The target is a G-D-S-L family lipolytic protein from Flavobacteriaceae.

Target sequence: MKKSLLFLCLLAVQLISAQQQHPFQEEVNTIVKRYDSIWTPDLPTVVFTGSSSIRLWKELPELFPQYQVVNSGFGGSMTADLSHFSQDLISRYQPKKVIIYEGDNDLNDNIKPKIIRRQMQQLIASIQKEHDSVQVLLIAAKPSPSRWHLKNRFKRLNRKFKRLCKRDTQLTYVNIWDPMIREDSQVRADIFLEDGLHMTDEGYQIWYDVLKNHLH

Starting minibinder sequence: MERRRRRAERFERGRARLEAELTPSERRRFREELREARARRGRSRGGRPDDDEAEAEFEFKEIADFLA

Folding the sequences together gives this model.
Amino acid sequence: MKKSLLFLCLLAVQLISAQQQHPFQEEVNTIVKRYDSIWTPDLPTVVFTGSSSIRLWKELPELFPQYQVVNSGFGGSMTADLSHFSQDLISRYQPKKVIIYEGDNDLNDNIKPKIIRRQMQQLIASIQKEHDSVQVLLIAAKPSPSRWHLKNRFKRLNRKFKRLCKRDTQLTYVNIWDPMIREDSQVRADIFLEDGLHMTDEGYQIWYDVLKNHLH
Amino acid sequence: MERRRRRAERFERGRARLEAELTPSERRRFREELREARARRGRSRGGRPDDDEAEAEFEFKEIADFLA
């Protein structure tokens, strides 16, 4: 009787674990469904992926009409989440180029910059393994008013990202940090919504002006 | 009083802008998280209701964090 109860308890734990999905599984399924009927391998694809700054960038297809743009950004995500779903969000679309924005939420969740850089390096390597000629653009983690108290961690992460890109000709570091900073080295609050985190159209114009020369 | 009303309206517009971006599954998850955050806030505030600006700011911050 005690052995039977212990066995039933172990089975219940296993059933609970098997029913538990990744927190972002439904959002990823929605993204995949969106592109299932419209994406074609016959057109050159650029994947923009990462957290909310990418997800909310609605104008991307119109800004880069020479490509089939896939926006697979998902809000609240961290580098590890993107890595978990990289097959469905990136490799599925056979990209010529991948633009990645992650690390912002990671730093806010107190993940150390060297760990984030390692996770990013592993993610990029997995993309390159699937698409050995792919070009990857790595966007610097942005300065924002709501996270300005973490600015030194952000700067450290961005230095690690820049160094990572310098050592691999398939990688490009996209420095959106400097044009988003005032001459007195303070954050530009006027390019953010009232939450101090999400950008206005002017903030996205800065990102476009930096990115456009890399997407030929 | 008038400045507080204007700030509340800005928070409400910002929240609505972000809320319009949610998918059905995100909306369900956010509603659950917001419910829990309200319960925690109510315990911390002894059950007192916020004024309009404070409530608008709270909701805007919650969706901003959710969607970050």

All structures and binding effects described here are computed predictions, not experimental measurements.

The first step changes the binder's C-terminal residue, alanine 68, to leucine, and the result is expected to be a much weaker binder than the starting design. Ala68 makes backbone hydrogen bonds with the target's Ser52 and Asn105. With leucine there, the binder cannot be placed reliably on the target. One possible reason is that the terminus sits too snugly to accept a larger side chain. Alanine stays.

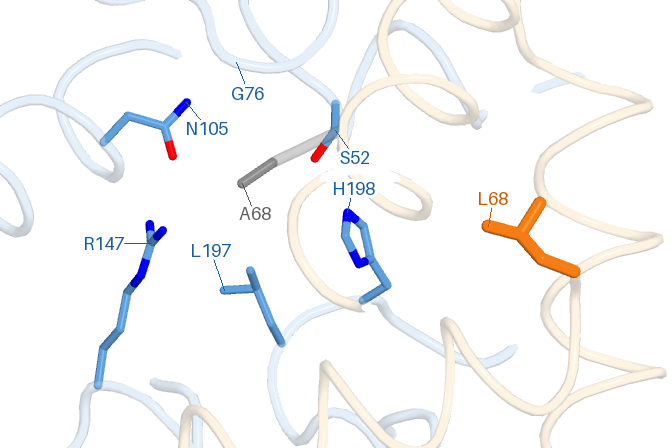
Alanine 68 to leucine, overlaid on the earlier design's pose, with the old side chain in gray, the new one in orange, and target residues including Ser52, Asn105 and His198 in blue. Each close-up shows one of several predicted models, with close polar atoms joined by dashes; the description keeps to bonds found in a majority of the models.

Next door, at the end of the binder's third helix, leucine 67 is changed to isoleucine. This design is expected to be a stronger binder. Leu67 makes a backbone hydrogen bond with the target's Ser52, whereas Ile67 rests against the target's Arg55 and forms a hydrogen bond, backbone to backbone, with its Gly76. The two side chains have the same size and differ in where they branch, so the gain probably comes from shape and from how the helix end is seated. Ile67 is carried forward in the best design so far.

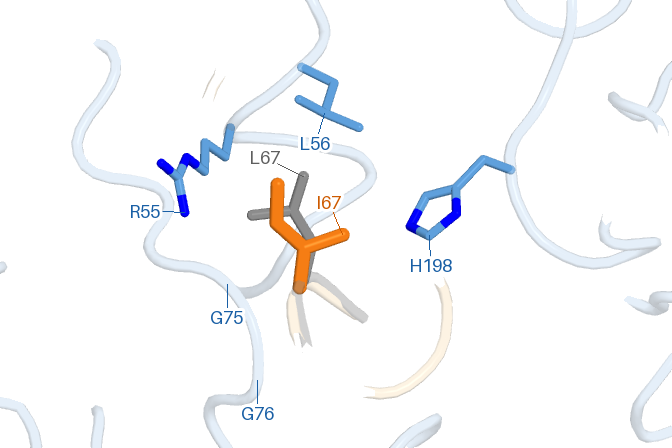
Leucine 67 to isoleucine, with target residues Arg55, Leu56, Gly75, Gly76 and His198.

Two substitutions in the binder's first helix, arginine 10 to tyrosine and glutamate 21 to tyrosine, together give what is expected to be a much weaker binder. Arg10 forms a salt bridge with the target's Glu194. Glu21 forms one with the target's Lys58, lies against its Leu56 and makes a backbone hydrogen bond with its Arg55. The variant has no dependable binding pose. Neutral tyrosines cannot replace either charge pair, which may explain the loss, but this step does not separate their effects. Neither is kept.

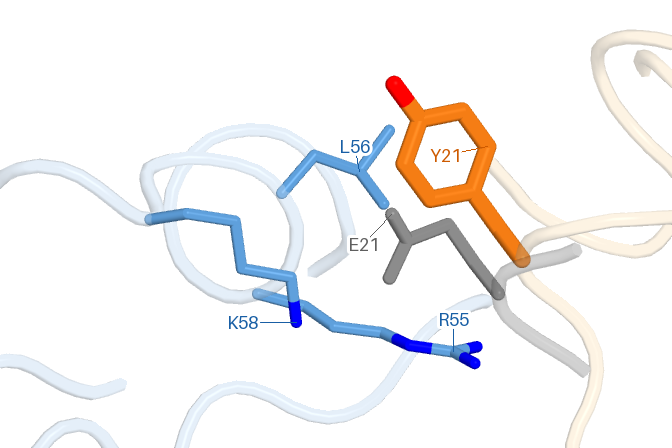
Glutamate 21 to tyrosine, with target residues Arg55, Leu56 and Lys58.

The next step, in the same helix, changes arginine 17 to threonine and glutamate 21 to leucine. A much weaker binder is expected. In the best design so far, Arg17 leans on the target's Leu193 and pairs with its Asp201, while Glu21 pairs with its Lys58. Both replacements are shorter and uncharged, and the variant's position on the target becomes uncertain. The missing salt bridges are a plausible cause, though either substitution could account for most of the effect. Both are dropped.

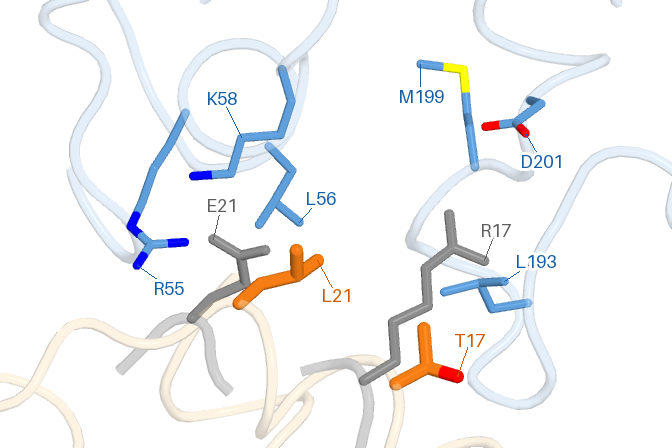
Arginine 17 to threonine and glutamate 21 to leucine, with target residues including Lys58, Leu193 and Asp201.

Changing leucine 18 to isoleucine, also in the first helix, is expected to make a far weaker binder. Leu18 sits against the target's His198, but Ile18 only grazes that histidine and the target's Asp195. Branching closer to the backbone seems to draw bulk away from the ring, so the exchange that suits position 67 does not suit this site. A new contact between the binder's Ile67 and the target's Gly75 does not compensate, and leucine stays.

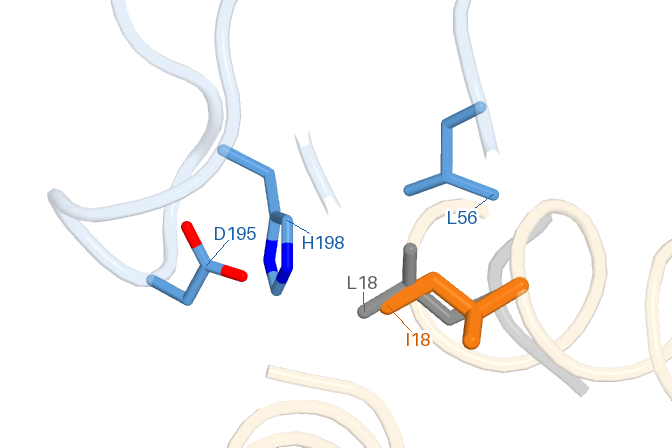
Leucine 18 to isoleucine, with target residues Leu56, Asp195 and His198.

In the binder's second helix, glutamate 26 is changed to tryptophan, and the variant is expected to be a much weaker binder. The binder's Glu26 lies against the target's like-charged Glu27, but it also forms a salt bridge with the target's Arg55. Tryptophan removes the repulsion and contacts the target's Phe24, Glu27 and Gly75. However, the salt bridge goes, and the binder's Arg17 and Ile67 lose their packing with the target's Leu193 and Arg55, respectively. These losses apparently outweigh the added surface, and glutamate is retained.

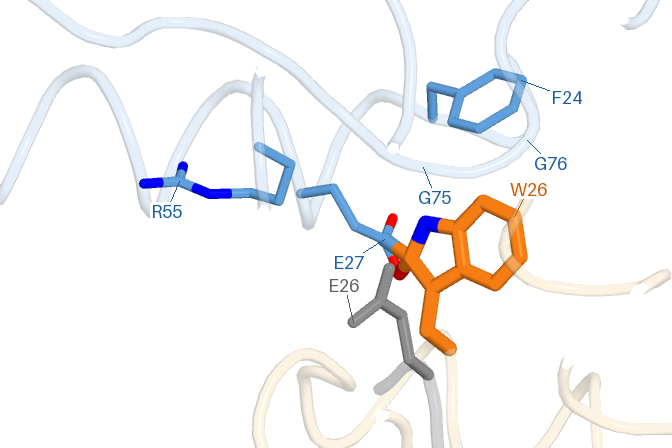
Glutamate 26 to tryptophan, with target residues including Phe24, Glu27, Arg55 and Gly75.

The substitution of threonine 23 to histidine, in the loop between the binder's first two helices, is expected to yield a much weaker binder. Thr23 only brushes the target's Glu27 and Arg55, and His23 does the same while also skimming its Thr30. The clearer change is nearby, where the binder's Ser25 loses its packing against the target's Glu26 and the binder's Arg28 loses its salt bridge to that residue. The larger ring may shift the start of the second helix. Threonine stays.

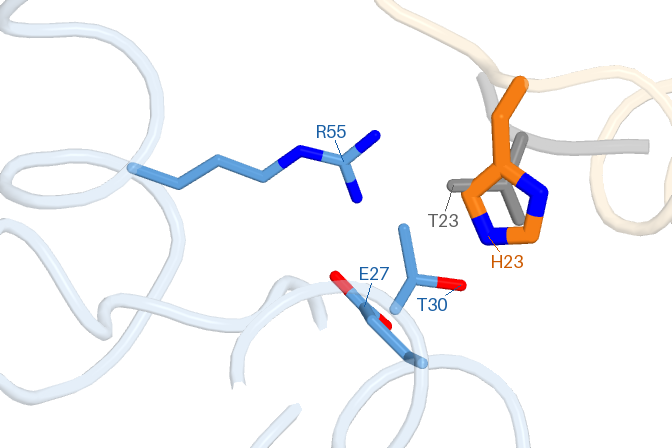
Threonine 23 to histidine, with target residues Glu27, Thr30 and Arg55.

Back in the first helix, a step changes arginine 10 to histidine. The design is expected to be a weaker binder. Arg10 lies along the target's Glu194 and forms a salt bridge with it, whereas the shorter, mostly neutral histidine hardly reaches it. The contact between the binder's Leu18 and the target's His198 also disappears, so the cost may extend beyond the charge pair. The substitution is not kept.

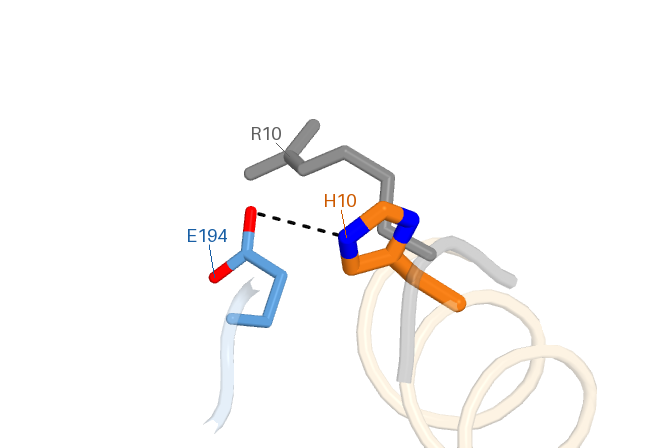
Arginine 10 to histidine, with the target's Glu194.

With glutamate 21 changed to methionine, the minibinder is expected to be a weaker binder. Met21 preserves the backbone hydrogen bond with the target's Arg55 and the packing against its Leu56, but has no charge to offer its Lys58. Elsewhere, the binder's Phe11 and Leu18 come away from the target's Glu194 and His198, respectively. A long, flexible side chain appears to do only part of glutamate's job, and Glu21 remains.

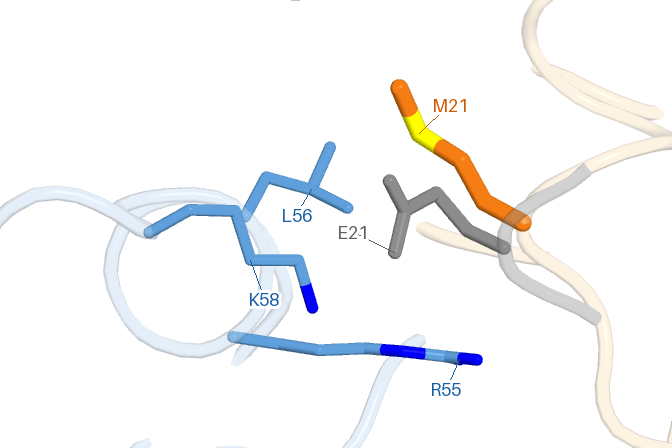
Glutamate 21 to methionine, with target residues Arg55, Leu56 and Lys58.

At the end of the third helix, changing isoleucine 67 to serine is expected to produce a far weaker binder. Ile67 supplies packing against the target's Arg55 and a backbone hydrogen bond with its Gly76, and no reliable complex is predicted with serine. Serine has the same backbone groups, which suggests that the nonpolar bulk of the side chain helps hold this end of the binder in place. Ile67 stays.

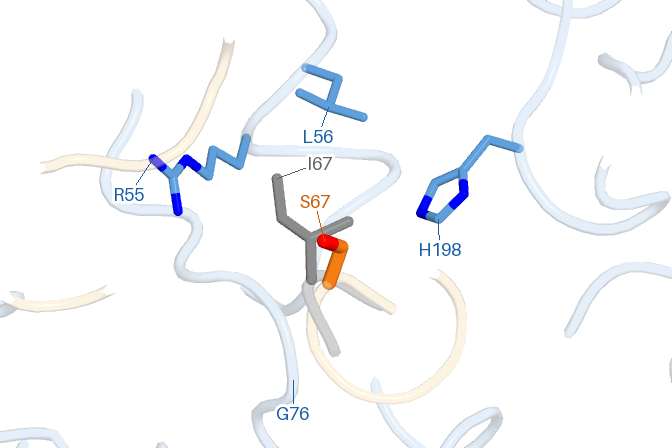
Isoleucine 67 to serine, with target residues Arg55, Leu56, Gly76 and His198.

Another step changes the binder's glutamate 21 to lysine, and a much weaker binder is expected. A negative charge paired with the target's Lys58 becomes a positive one, close to the target's Arg55 as well. Repulsion is a likely explanation, although the variant's pose is too uncertain to show it. The substitution is discarded.

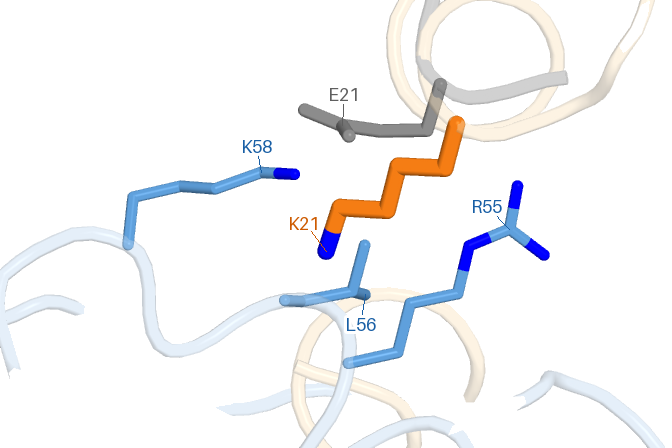
Glutamate 21 to lysine, overlaid on the earlier design's pose, with target residues Arg55, Leu56 and Lys58.

At the same position, glutamate 21 to serine is expected to give a much weaker binder. The variant finds no well-defined placement on the target. Serine lacks the charge to pair with the target's Lys58 and probably the length to cover its Leu56. Methionine, which keeps the Leu56 contact, costs less, so both reach and charge seem to matter. Glu21 is kept.

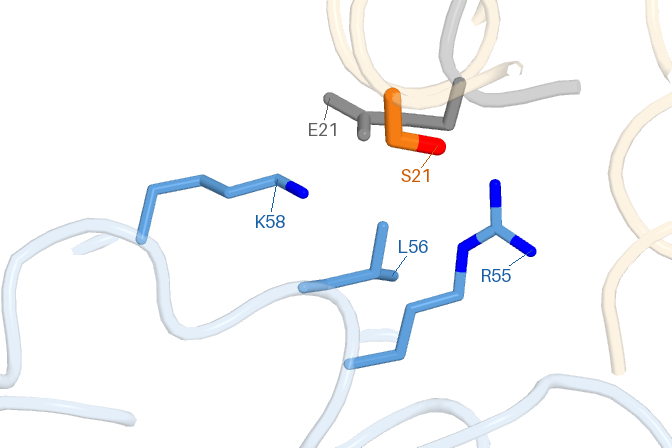
Glutamate 21 to serine, with target residues Arg55, Leu56 and Lys58.

In the binder's third helix, lysine 61 is changed to aspartate. This variant is expected to be a far weaker binder. Lys61 rests against the target's Asp195, next to its Glu194. Aspartate would bring a negative charge to this acidic loop and plausibly be repelled, though there is no trustworthy pose from which to read new contacts. Lysine stays.

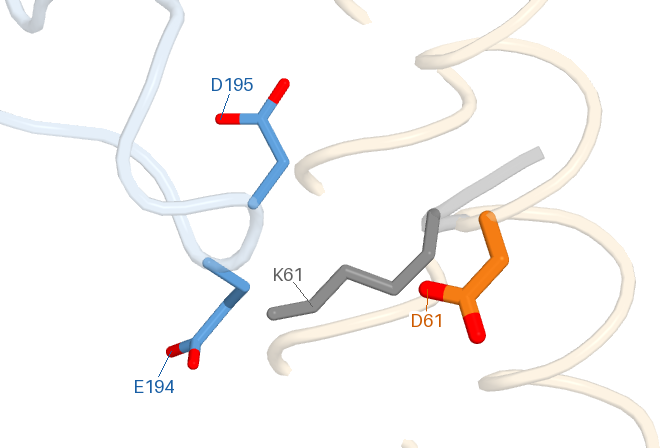
Lysine 61 to aspartate, with target residues Glu194 and Asp195.

The next step combines aspartate 51 to serine, in the loop before the binder's third helix, with phenylalanine 58 to histidine, within that helix. The result is expected to be a stronger binder. Neither position has a lasting contact with the target before or after, and the binder's Ser25 even loses a hydrogen bond to the target's Glu26. The contacts do not explain the gain, and it cannot be assigned to either substitution alone. Both join Ile67 in the best design so far.

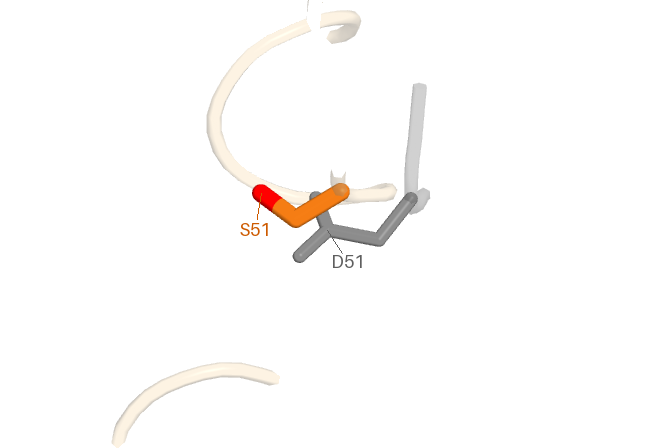
Aspartate 51 to serine, with no target residue near enough to be drawn.

Changing phenylalanine 60 to leucine, in the third helix, is expected to make a stronger binder. Leu60 lies against the target's Glu194 and Asp195, as Phe60 does, but the surrounding contacts rearrange. The binder's Arg17 takes over the salt bridge to Glu194 from its Arg10, its Phe11 leaves Glu194, and its Asp65 gains a salt bridge with the target's Arg147. The smaller side chain may let the helices settle differently around the acidic loop. Leu60 is carried forward.

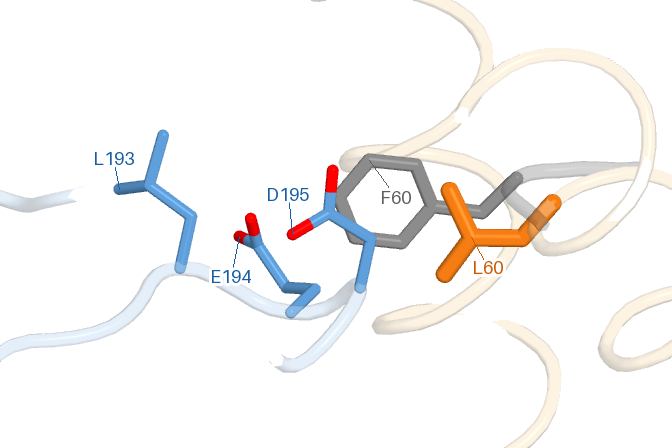
Phenylalanine 60 to leucine, with target residues Leu193, Glu194 and Asp195.

Near the start of the first helix, arginine 3 is changed to glutamate, and the design is expected to bind about as well as the best design so far. Neither side chain consistently reaches the target, which may be why the charge reversal is tolerated. The binder's Arg29 picks up a contact with the target's Pro23, with no evident benefit. Arg3 is retained.

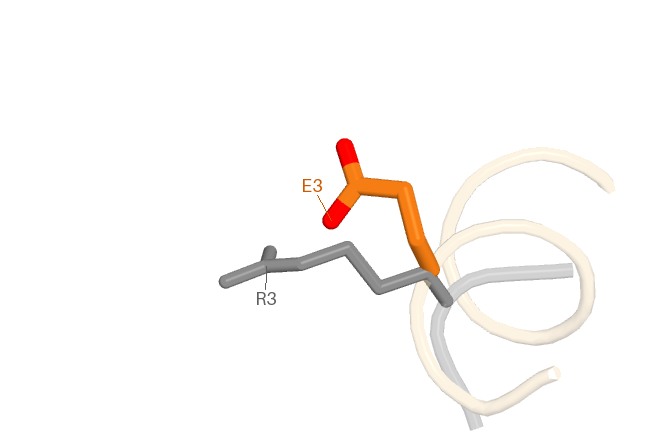
Arginine 3 to glutamate, with no target residue within drawing range.

Beside it, the substitution of arginine 4 to serine leaves the expected binding essentially unchanged. Position 4 makes no persistent contact with the target as either residue, so shortening the side chain and removing its charge seems to matter little. The substitution is not adopted.

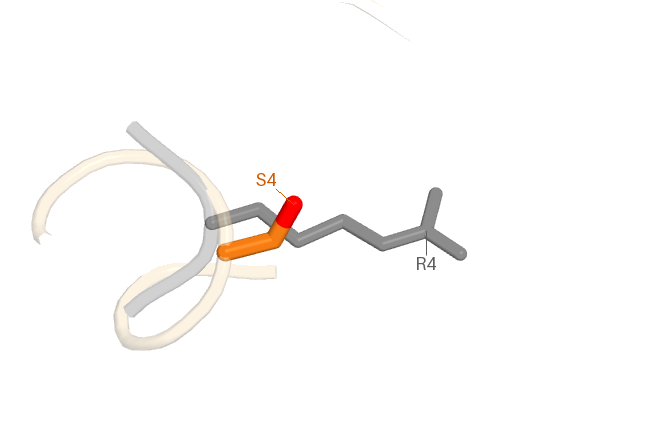
Arginine 4 to serine, with no target residue close enough to show.

The best design overall carries leucine 67 to isoleucine, aspartate 51 to serine, phenylalanine 58 to histidine and phenylalanine 60 to leucine. It is expected to be a much stronger binder than the starting design, and its interface is predicted with confidence.

Final sequence: MERRRRRAERFERGRARLEAELTPSERRRFREELREARARRGRSRGGRPDSDEAEAEHELKEIADFIA

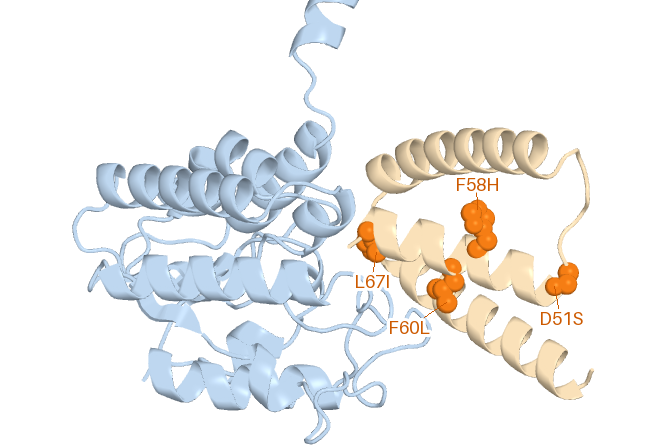
The whole final complex, with the target in pale blue, the binder in pale orange and the side chains that differ from the start as orange spheres.

Against this target, the predictions favor a closely fitted C-terminus. Binder position 68 does best as a small alanine, with backbone hydrogen bonds to the target's Ser51, Ser52 and Asn105, and position 67 as an isoleucine beside the target's Arg55 and Gly76. Nonpolar shape matters site by site: leucine is preferred to isoleucine at binder position 18, against the target's His198, and to phenylalanine at position 60, against its Glu194 and Asp195, with the binder's Ala64 alongside.

The predictions also favor matched charges. Glutamates at binder positions 21 and 26 pair with the target's Lys58 and Arg55, while the binder's Arg17 and Lys61 suit the acidic loop holding the target's Glu194 and Asp195. Arginine also outperforms histidine at binder position 10, at least while Phe60 is present. The binder's Arg28 and Asp65 add salt bridges to the target's Glu26 and Arg147, though neither is tested by substitution, and a compact threonine at binder position 23 hydrogen-bonds to the target's Glu27.

The changes the predictions disfavor are removing or reversing the charge at binder position 21, trading the salt bridge at 26 for aromatic bulk, placing an acid at 61, enlarging 23 or 68, and making 67 small and polar. Binder positions 3 and 4, away from the interface, appear to leave more freedom.